# Redesigning an antibody Fv against a bacterial DUF2200 protein

The starting design is an antibody Fv that sits against a largely helical surface of a bacterial DUF2200 domain-containing protein. Nothing here comes from a binding experiment: every structure and every effect is a prediction.

Target sequence: MNARLFAMRFADLYPAYVNKAEGKGRTRDEVDTIIAYATGVSSEDLHALVEDPESSTTVGEFFDQATLPANAHLITGSVCGVKVQEVDDPTMKKIRILDELIDELAKGKAMEKILR

Starting design: VH: DVQLQESGPSLVKPSQTLSLTCSVTGDISAVPILSWIRKFPGNRLEYMGYVDEDGDSYYNPSLKSRISITRDTSKNQYYLDLNSVTTEDTATYYCANTFLDYWGQGTLVTVSA VL: DIVLTQSPATLSVTPGNSVSLSCRASQSVIAPRHWYQQKSHESPRLLIKALDKLESGIPSRFSGSGSGTDFTLSINSVETEDFGMYFCQQEDGDRLTFGGGTKLEIK

Modelled complex:
């Protein structure tokens, strides 16, 4: 599972994070902060990637290179019926970790509690 | 530029295996993942699965173990096999590239006694 | 399993009027969302990818939007060539789900 997802442009996935958050009154800046925390990618590098219509960086490439935060083991929960802590594929696990944090943002959790 | 073309029988009897071929011409590097989609009478679309460049496959759980999607890189051909068909498998079958921006013309397969 | 419900099933419109086609996911997920058009005797055609990005060659009267479980295809000033079937589609990993379709027909 995952070959099509990993081949997708990250710039084509990114709007899904923002739209989920903005639909609940949270901001793009909060989303970008969470992505930077979860992946180790700076906000500047993130913006350069997602704002370039010619960007070819794939989801697989983006998350393969991602560095999880030191407290990543504290990030648990279920996204779409899948328990994050039980995901075996390392790259897919990073994706599901970010999904969980964005879901928490959309549910109204304070940033300091999201950014464990 | 890439072109995809489905081929195979238009009539299959119940309980038999439906076998289709997708032939890819032009820029074959534009199709690292080849997908199969079908459209039932009544206009419902169903994603069936894909085969990737390593020959690994993903299958829609609704098709369980009836489906096989494979490829032959020497011929630039991809194959769909659907076992134990019933009249409910009557549909137009399409192949498409990775992100479904290129589709074949489709081939109608009728399952009838 | 995620189900995409499109409404209405059929939408009758006089050319020149604007319409919106609705798609609702059964669960809130973070997933790219796409729209396809299929006219009689043609293969499906990708119109909008990643919620709101128009594919090359698609007229600007088409637009996509949405949040949460709800997303919408809007057609501003429907033209006669726009009649046909419209399908929403969602990705969740390698799982691809299509909506049941909306038929856009002349009133």
């Amino acid at each position: 599972m995952n070959a099509r997802l990993f081949a997708m442009r990250f710039a084509d996935l990114y709007p899904a994070y923002v739209n989920k958050a903005e639909g609940k009154g949270r901001t793009r800046d909060e989303v970008d902060t969470i992505i930077a925390y979860a992946t180790g990618v700076s906000s500047e590098d993130l913006h350069a990637l997602v704002e370039d219509p010619e960007s070819s960086t794939t989801v697989g490439e983006f998350f393969d290179q991602a560095t999880l935060p030191a407290n990543a083991h504290l990030i648990t929960g279920s996204v779409c019926g899948v328990k994050v802590q039980e995901v075996d594929d390392p790259t897919m696990k990073k994706i599901r970790i970010l999904d969980e944090l964005i879901d928490e943002l959309a549910k109204g959790k304070a940033m300091e509690k999201i950014l464990r | 530029d890439v072109q995809l073309q489905e081929s195979g029988p238009s009539l299959v009897k119940p309980s038999q295996t439906l076998s289709l071929t997708c032939s890819v011409t032009g820029d074959i590097s534009a199709v690292p993942i080849l997908s199969w989609i079908r459209k039932f009478p009544g206009n419902r679309l169903e994603y069936m699965g894909y085969v990737d460049e390593d020959g690994d496959s993903y299958y829609n759980p609704s098709l369980k173990s009836r489906i096989s999607i494979t490829r032959d890189t020497s011929k630039n051909q991809y194959y769909l096999d659907l076992n134990s068909v019933t009249t409910e498998d009557t549909a137009t079958y399409y192949c498409a590239n990775t992100f479904l921006d290129y589709w074949g013309q489709g081939t109608l397969v009728t399952v009838s006694a | 399993d995620i189900v995409l419900t499109q409404s209405p099933a059929t939408l009758s419109v006089t050319p020149g009027n604007s319409v919106s086609l609705s798609c609702r996911a059964s669960q809130s997920v973070i997933a790219p969302r796409h729209w396809y058009q299929q006219k009689s005797h043609e293969s499906p055609r990708l119109l909008i990818k990643a919620l709101d990005k128009l594919e090359s060659g698609i007229p600007s009267r088409f637009s996509g939007s949405g949040s949460g479980t709800d997303f919408t295809l809007s057609i501003n000033s429907v033209e006669t060539e726009d009649f046909g079937m419209y399908f929403c589609q969602q990705e969740d990993g390698d799982r691809l789900t299509f909506g049941g379709g909306t038929k856009l027909e002349i009133k």

Binder residues carry a VH or VL label and are numbered sequentially along each chain; unlabelled residues belong to the target.

Near the target's N-terminus, R4 is surrounded by VH I33, VH Y50, VH T98, VL E91, VL D94 and VL L96. Further along, VL K49 and VL K53 form salt bridges with D12, VL P32 rests on M8 and L13, and VL I30 lies against a helical patch around Y17. Each round makes substitutions in the parent sequence, meaning the best design so far.

Round 1. VL R95P replaces a CDR-L3 arginine that has no consistent contact with the target. In this binder, the substitution is predicted to reduce binding sharply. The variant has no reliably modelled binding position. Proline restricts the backbone, so it may distort a loop whose neighbouring residues do touch the target.

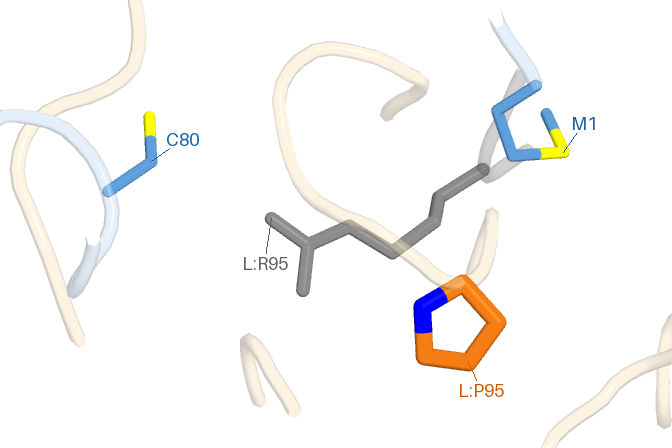
VL R95P near target M1 and C80, with the old side chain in gray, the new one in orange and target residues in blue. Each close-up shows one of several predicted models, with close polar atoms joined by dashes; the text goes by what most predictions agree on, which may be fewer bonds.

Round 2. VH Y50V changes a CDR-H2 tyrosine that lies against A3 and R4 and hydrogen bonds to the A3 backbone. Predicted affinity stands far below that of the parent sequence. No dependable complex emerges, plausibly because valine has neither the ring's reach nor its hydroxyl.

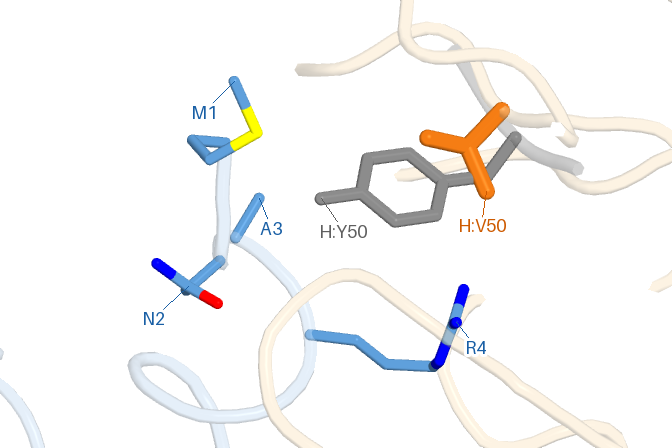
VH Y50V beside target M1, N2, A3 and R4.

Round 3. VL S28N alters a CDR-L1 serine that hydrogen bonds to K20. The modelled variant looks like a better binder than the parent sequence and takes its place. Asparagine rests against K20, with hydrogen bonds involving the backbone of each residue. Elsewhere, VL P32 picks up A16 while VH Y50 lets go of A3. The longer amide side chain probably fits K20 more fully.

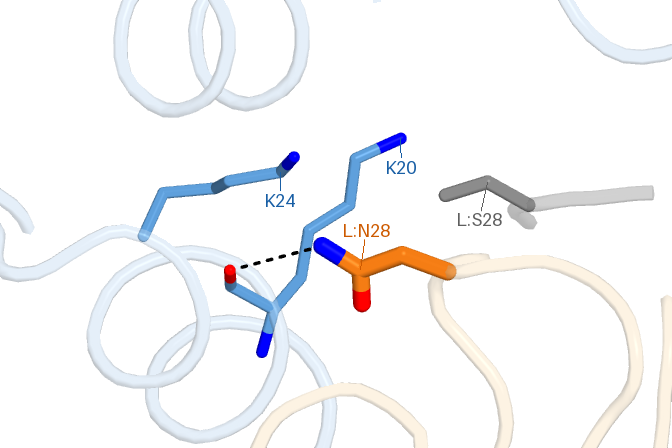
VL S28N with target K20 and K24.

Round 4. VL G93Y puts a large side chain on a CDR-L3 glycine with no regular target contact. Introducing it increases predicted affinity, and it is carried forward. The tyrosine lies against L5, M92 and R96 and hydrogen bonds to R96 and D99, while VH Y50 regains A3. A ring tipped with a hydroxyl seems well suited to this patch, where nonpolar surface borders charged groups.

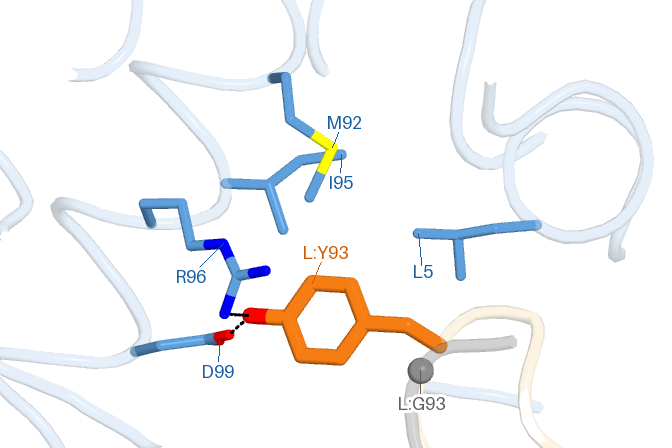
VL G93Y among target L5, M92, I95, R96 and D99.

Round 5. VL D94F swaps out a CDR-L3 aspartate that touches N2 and hydrogen bonds to the L5 backbone. In this binder, the swap greatly reduces computed binding. Phenylalanine contacts N2 and V82, without the bond to L5. The first turn of a helix exposes backbone NH groups, which likely suit a carboxylate much better than a nonpolar ring.

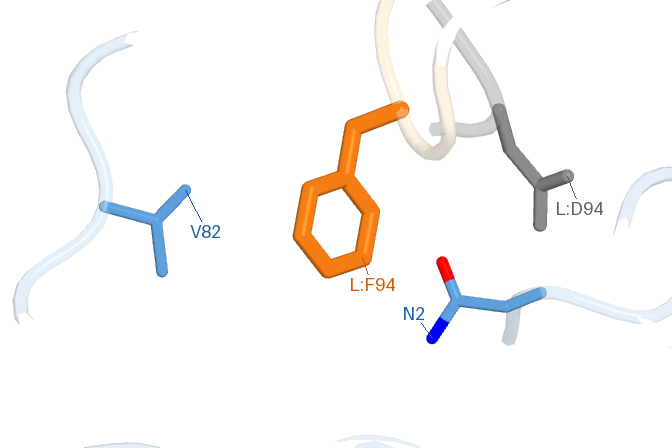
VL D94F with target N2 and V82, the old binder superimposed on the new pose.

Round 6. VH S57T/F99L changes a CDR-H2 serine that grazes M1 and a CDR-H3 phenylalanine that covers R4, A7 and M8. Expected affinity falls below that of the parent sequence. Threonine makes no lasting contact, and leucine only brushes R4 and M8. Lost aromatic packing is the likelier cause, though the substitutions are not tested separately.

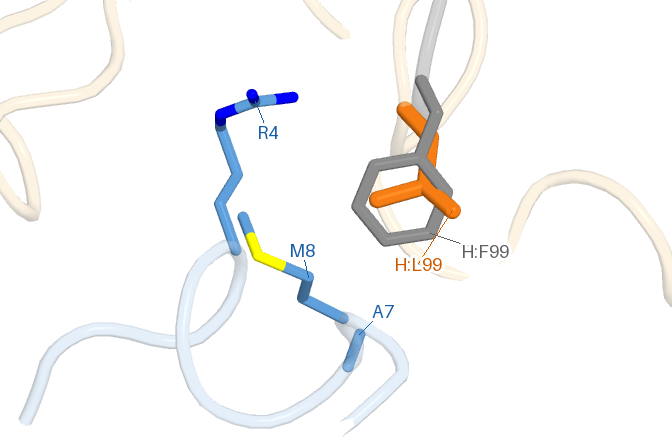
VH F99L with target R4, A7 and M8.

Round 7. VL D94P returns to the aspartate that meets N2 and the L5 backbone. In the prediction, this variant looks like a much worse binder than the parent sequence. Its placement on the target is uncertain. Proline's side chain cannot supply the hydrogen bond, and it may also bend CDR-L3 out of shape.

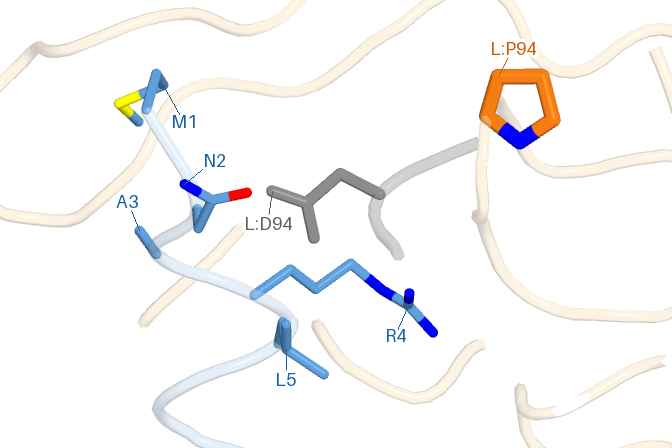
VL D94P overlaid on the parent pose, with target residues M1 through L5.

Round 8. VL Y93D/L96W replaces the tyrosine that engages L5, M92, R96 and D99, along with a CDR-L3 leucine that leans on R4. Introducing the pair lowers predicted affinity steeply. No clear binding arrangement is found. Aspartate could be repelled by D99 and tryptophan could crowd R4, but their effects cannot be separated.

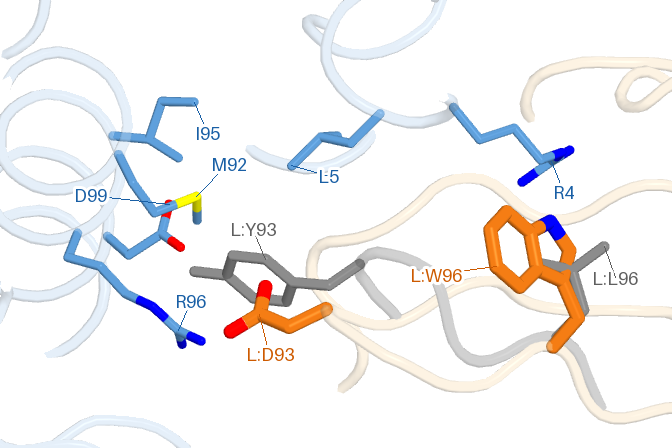
VL Y93D/L96W overlaid on the parent pose, with target R4, L5, M92, I95, R96 and D99.

Round 9. VL E91F exchanges the CDR-L3 glutamate that forms a salt bridge with R4. In this binder, the exchange is expected to weaken binding severely. The Fv cannot be placed with confidence. A bulky, neutral ring presumably leaves the enclosed arginine without its charge partner.

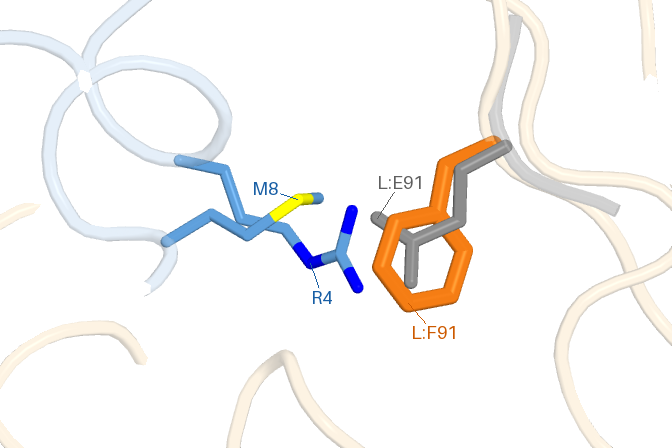
VL E91F overlaid on the parent pose, with target R4 and M8.

Round 10. VL E91D/L96V shortens both the glutamate paired with R4 and the leucine resting against it. Computed affinity stands above that of the parent sequence, so both substitutions are kept. Aspartate preserves the salt bridge and also touches M8, while valine only skims R4. Elsewhere, VL L51 gains contact with N19, VL S67 with E22 and VL Y93 with I95. Shorter side chains may let VL settle closer, although the credit belongs to the pair.

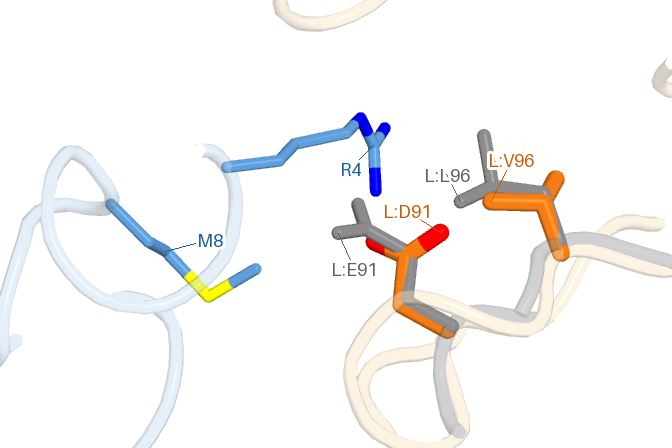
VL E91D/L96V with target R4 and M8.

Round 11. VL D94S puts a small, neutral, polar residue in place of the aspartate contacting N2 and the L5 backbone. The modelled variant looks like a far weaker binder than the parent sequence. Serine hydrogen bonds to N2 but not to L5. The hydrogen bonds from VH Y50 to R4 and VL Y93 to R96 also disappear, though the VL framework gains bonds to N19. Polarity alone apparently cannot replace the carboxylate at the start of this helix.

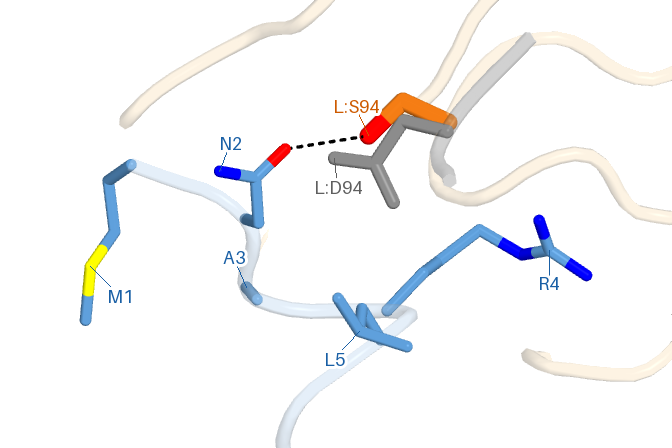
VL D94S beside target residues M1 through L5.

Round 12. VH Y50G/VL D94Q changes the tyrosine that now hydrogen bonds to the backbone of A3 and R4, plus the aspartate bonded to L5. Introducing both decreases predicted affinity by a wide margin. There is no trustworthy structure to inspect. The pair probably loosens the hold on the target's first helix, consistent with earlier substitutions at each position.

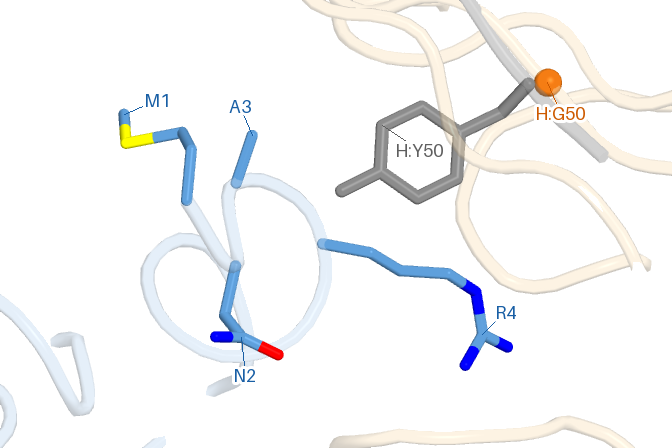
VH Y50G overlaid on the parent pose, with target residues M1 through R4.

Round 13. VL D91G/Y93R replaces the aspartate that meets R4 and M8 and the tyrosine that spans L5, M92, I95, R96 and D99. In this binder, the combination is predicted to cut binding drastically. The binding geometry is unresolved. Removing an acid near R4 while adding a base near R96 may spoil the charge match, on top of any lost packing.

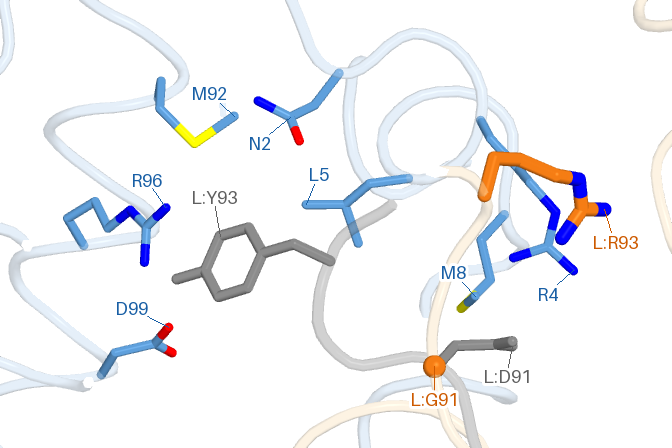
VL D91G/Y93R overlaid on the parent pose, with target residues including R4, M8, R96 and D99.

Round 14. VH Y50Q/VL Y93K exchanges two tyrosines, the first lying on A3 and R4 and the second on the patch around R96. Expected affinity ends up far below that of the parent sequence. The variant finds no convincing position on the target. Flexible polar chains are probably poor stand-ins for broad rings, though either substitution could dominate.

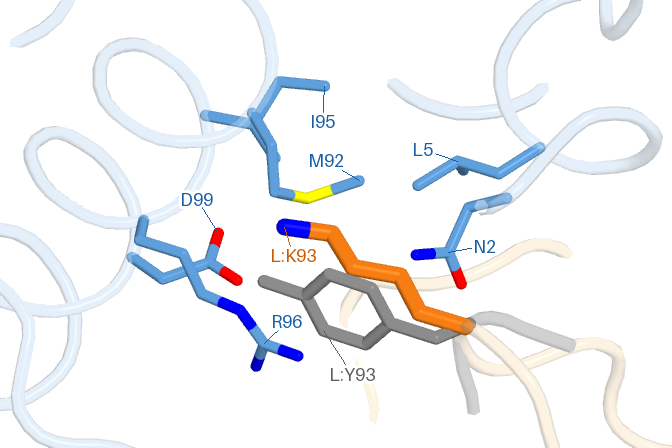
VL Y93K overlaid on the parent pose, with target N2, L5, M92, I95, R96 and D99.

Round 15. VH D52G removes a CDR-H2 side chain that touches A3. As modelled, the variant looks like neither a better nor a worse binder, and the parent sequence stays. Glycine has no persistent target contact, which suggests that the aspartate's touch on A3 contributes little.

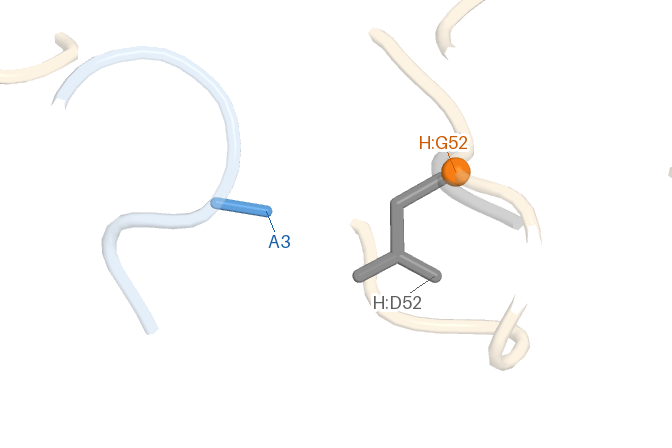
VH D52G beside target A3.

Round 16. VL P32Y replaces the CDR-L1 proline seated on M8 and L13. Introducing it strongly decreases computed affinity. Tyrosine keeps those partners, adds D12 and hydrogen bonds to the backbone of R9 and L13. Meanwhile, VH Y50 loses its hydrogen bond to R4, and VH F99 its packing there. The contacts do not readily explain so large a drop; proline may be holding the loop in a useful shape.

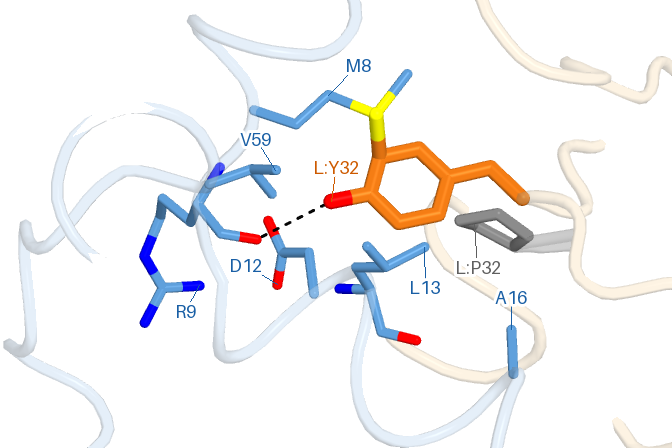
VL P32Y with target M8, R9, D12, L13, A16 and V59.

Round 17. VL I30Y changes the CDR-L1 isoleucine nestled among A16, Y17, K20, D99 and I102. In this binder, the change is predicted to reduce binding heavily. Tyrosine hydrogen bonds to K20 and D103 and touches V79 and C80, but leaves A16, Y17, D99 and I102. The ring seems too large for the isoleucine's niche, and its new contacts apparently do not compensate.

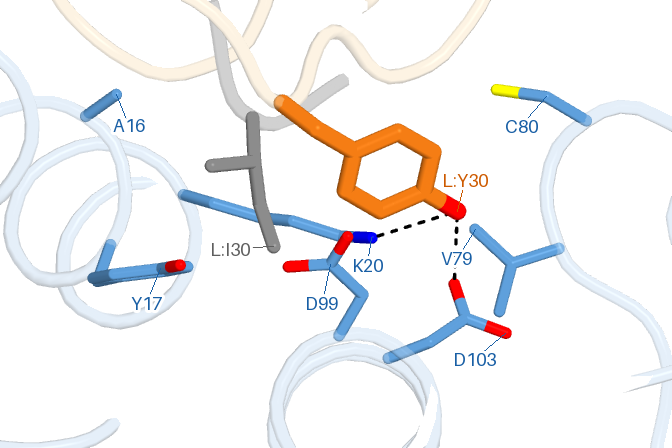
VL I30Y with target A16, Y17, K20, V79, C80, D99 and D103.

The best design overall is the one from round 10, carrying VL S28N/E91D/G93Y/L96V with VH unchanged. It is predicted to bind far better than the starting design, and its interface is modelled with confidence.

Final design: VH: DVQLQESGPSLVKPSQTLSLTCSVTGDISAVPILSWIRKFPGNRLEYMGYVDEDGDSYYNPSLKSRISITRDTSKNQYYLDLNSVTTEDTATYYCANTFLDYWGQGTLVTVSA VL: DIVLTQSPATLSVTPGNSVSLSCRASQNVIAPRHWYQQKSHESPRLLIKALDKLESGIPSRFSGSGSGTDFTLSINSVETEDFGMYFCQQDDYDRVTFGGGTKLEIK

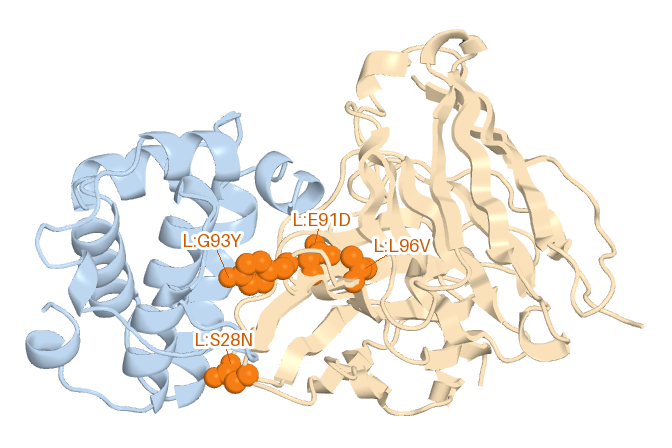
The whole final complex, with the target in pale blue, the binder in pale orange and side chains that differ from the start as orange spheres.

The predictions favor a binder that grips the start of the target's first helix. That means an acid at VL 91 to pair with R4, aspartate at VL 94 for the L5 backbone, tyrosine at VH 50 over A3 and R4, and probably phenylalanine at VH 99. At VL 91, aspartate together with valine at VL 96 is the best combination tried. Beyond that helix, they favor tyrosine at VL 93 for the mixed surface from M92 to D99, asparagine at VL 28 against K20, and compact nonpolar residues in CDR-L1: isoleucine at VL 30 and proline at VL 32. The side chain at VH 52 appears dispensable.

They argue against proline at VL 94 or VL 95, neutral replacements for the acids at VL 91 and VL 94, and giving up the interface tyrosines. They also disfavor tyrosine at VL 30 or VL 32, where a smaller side chain already fits, even when the ring brings new hydrogen bonds.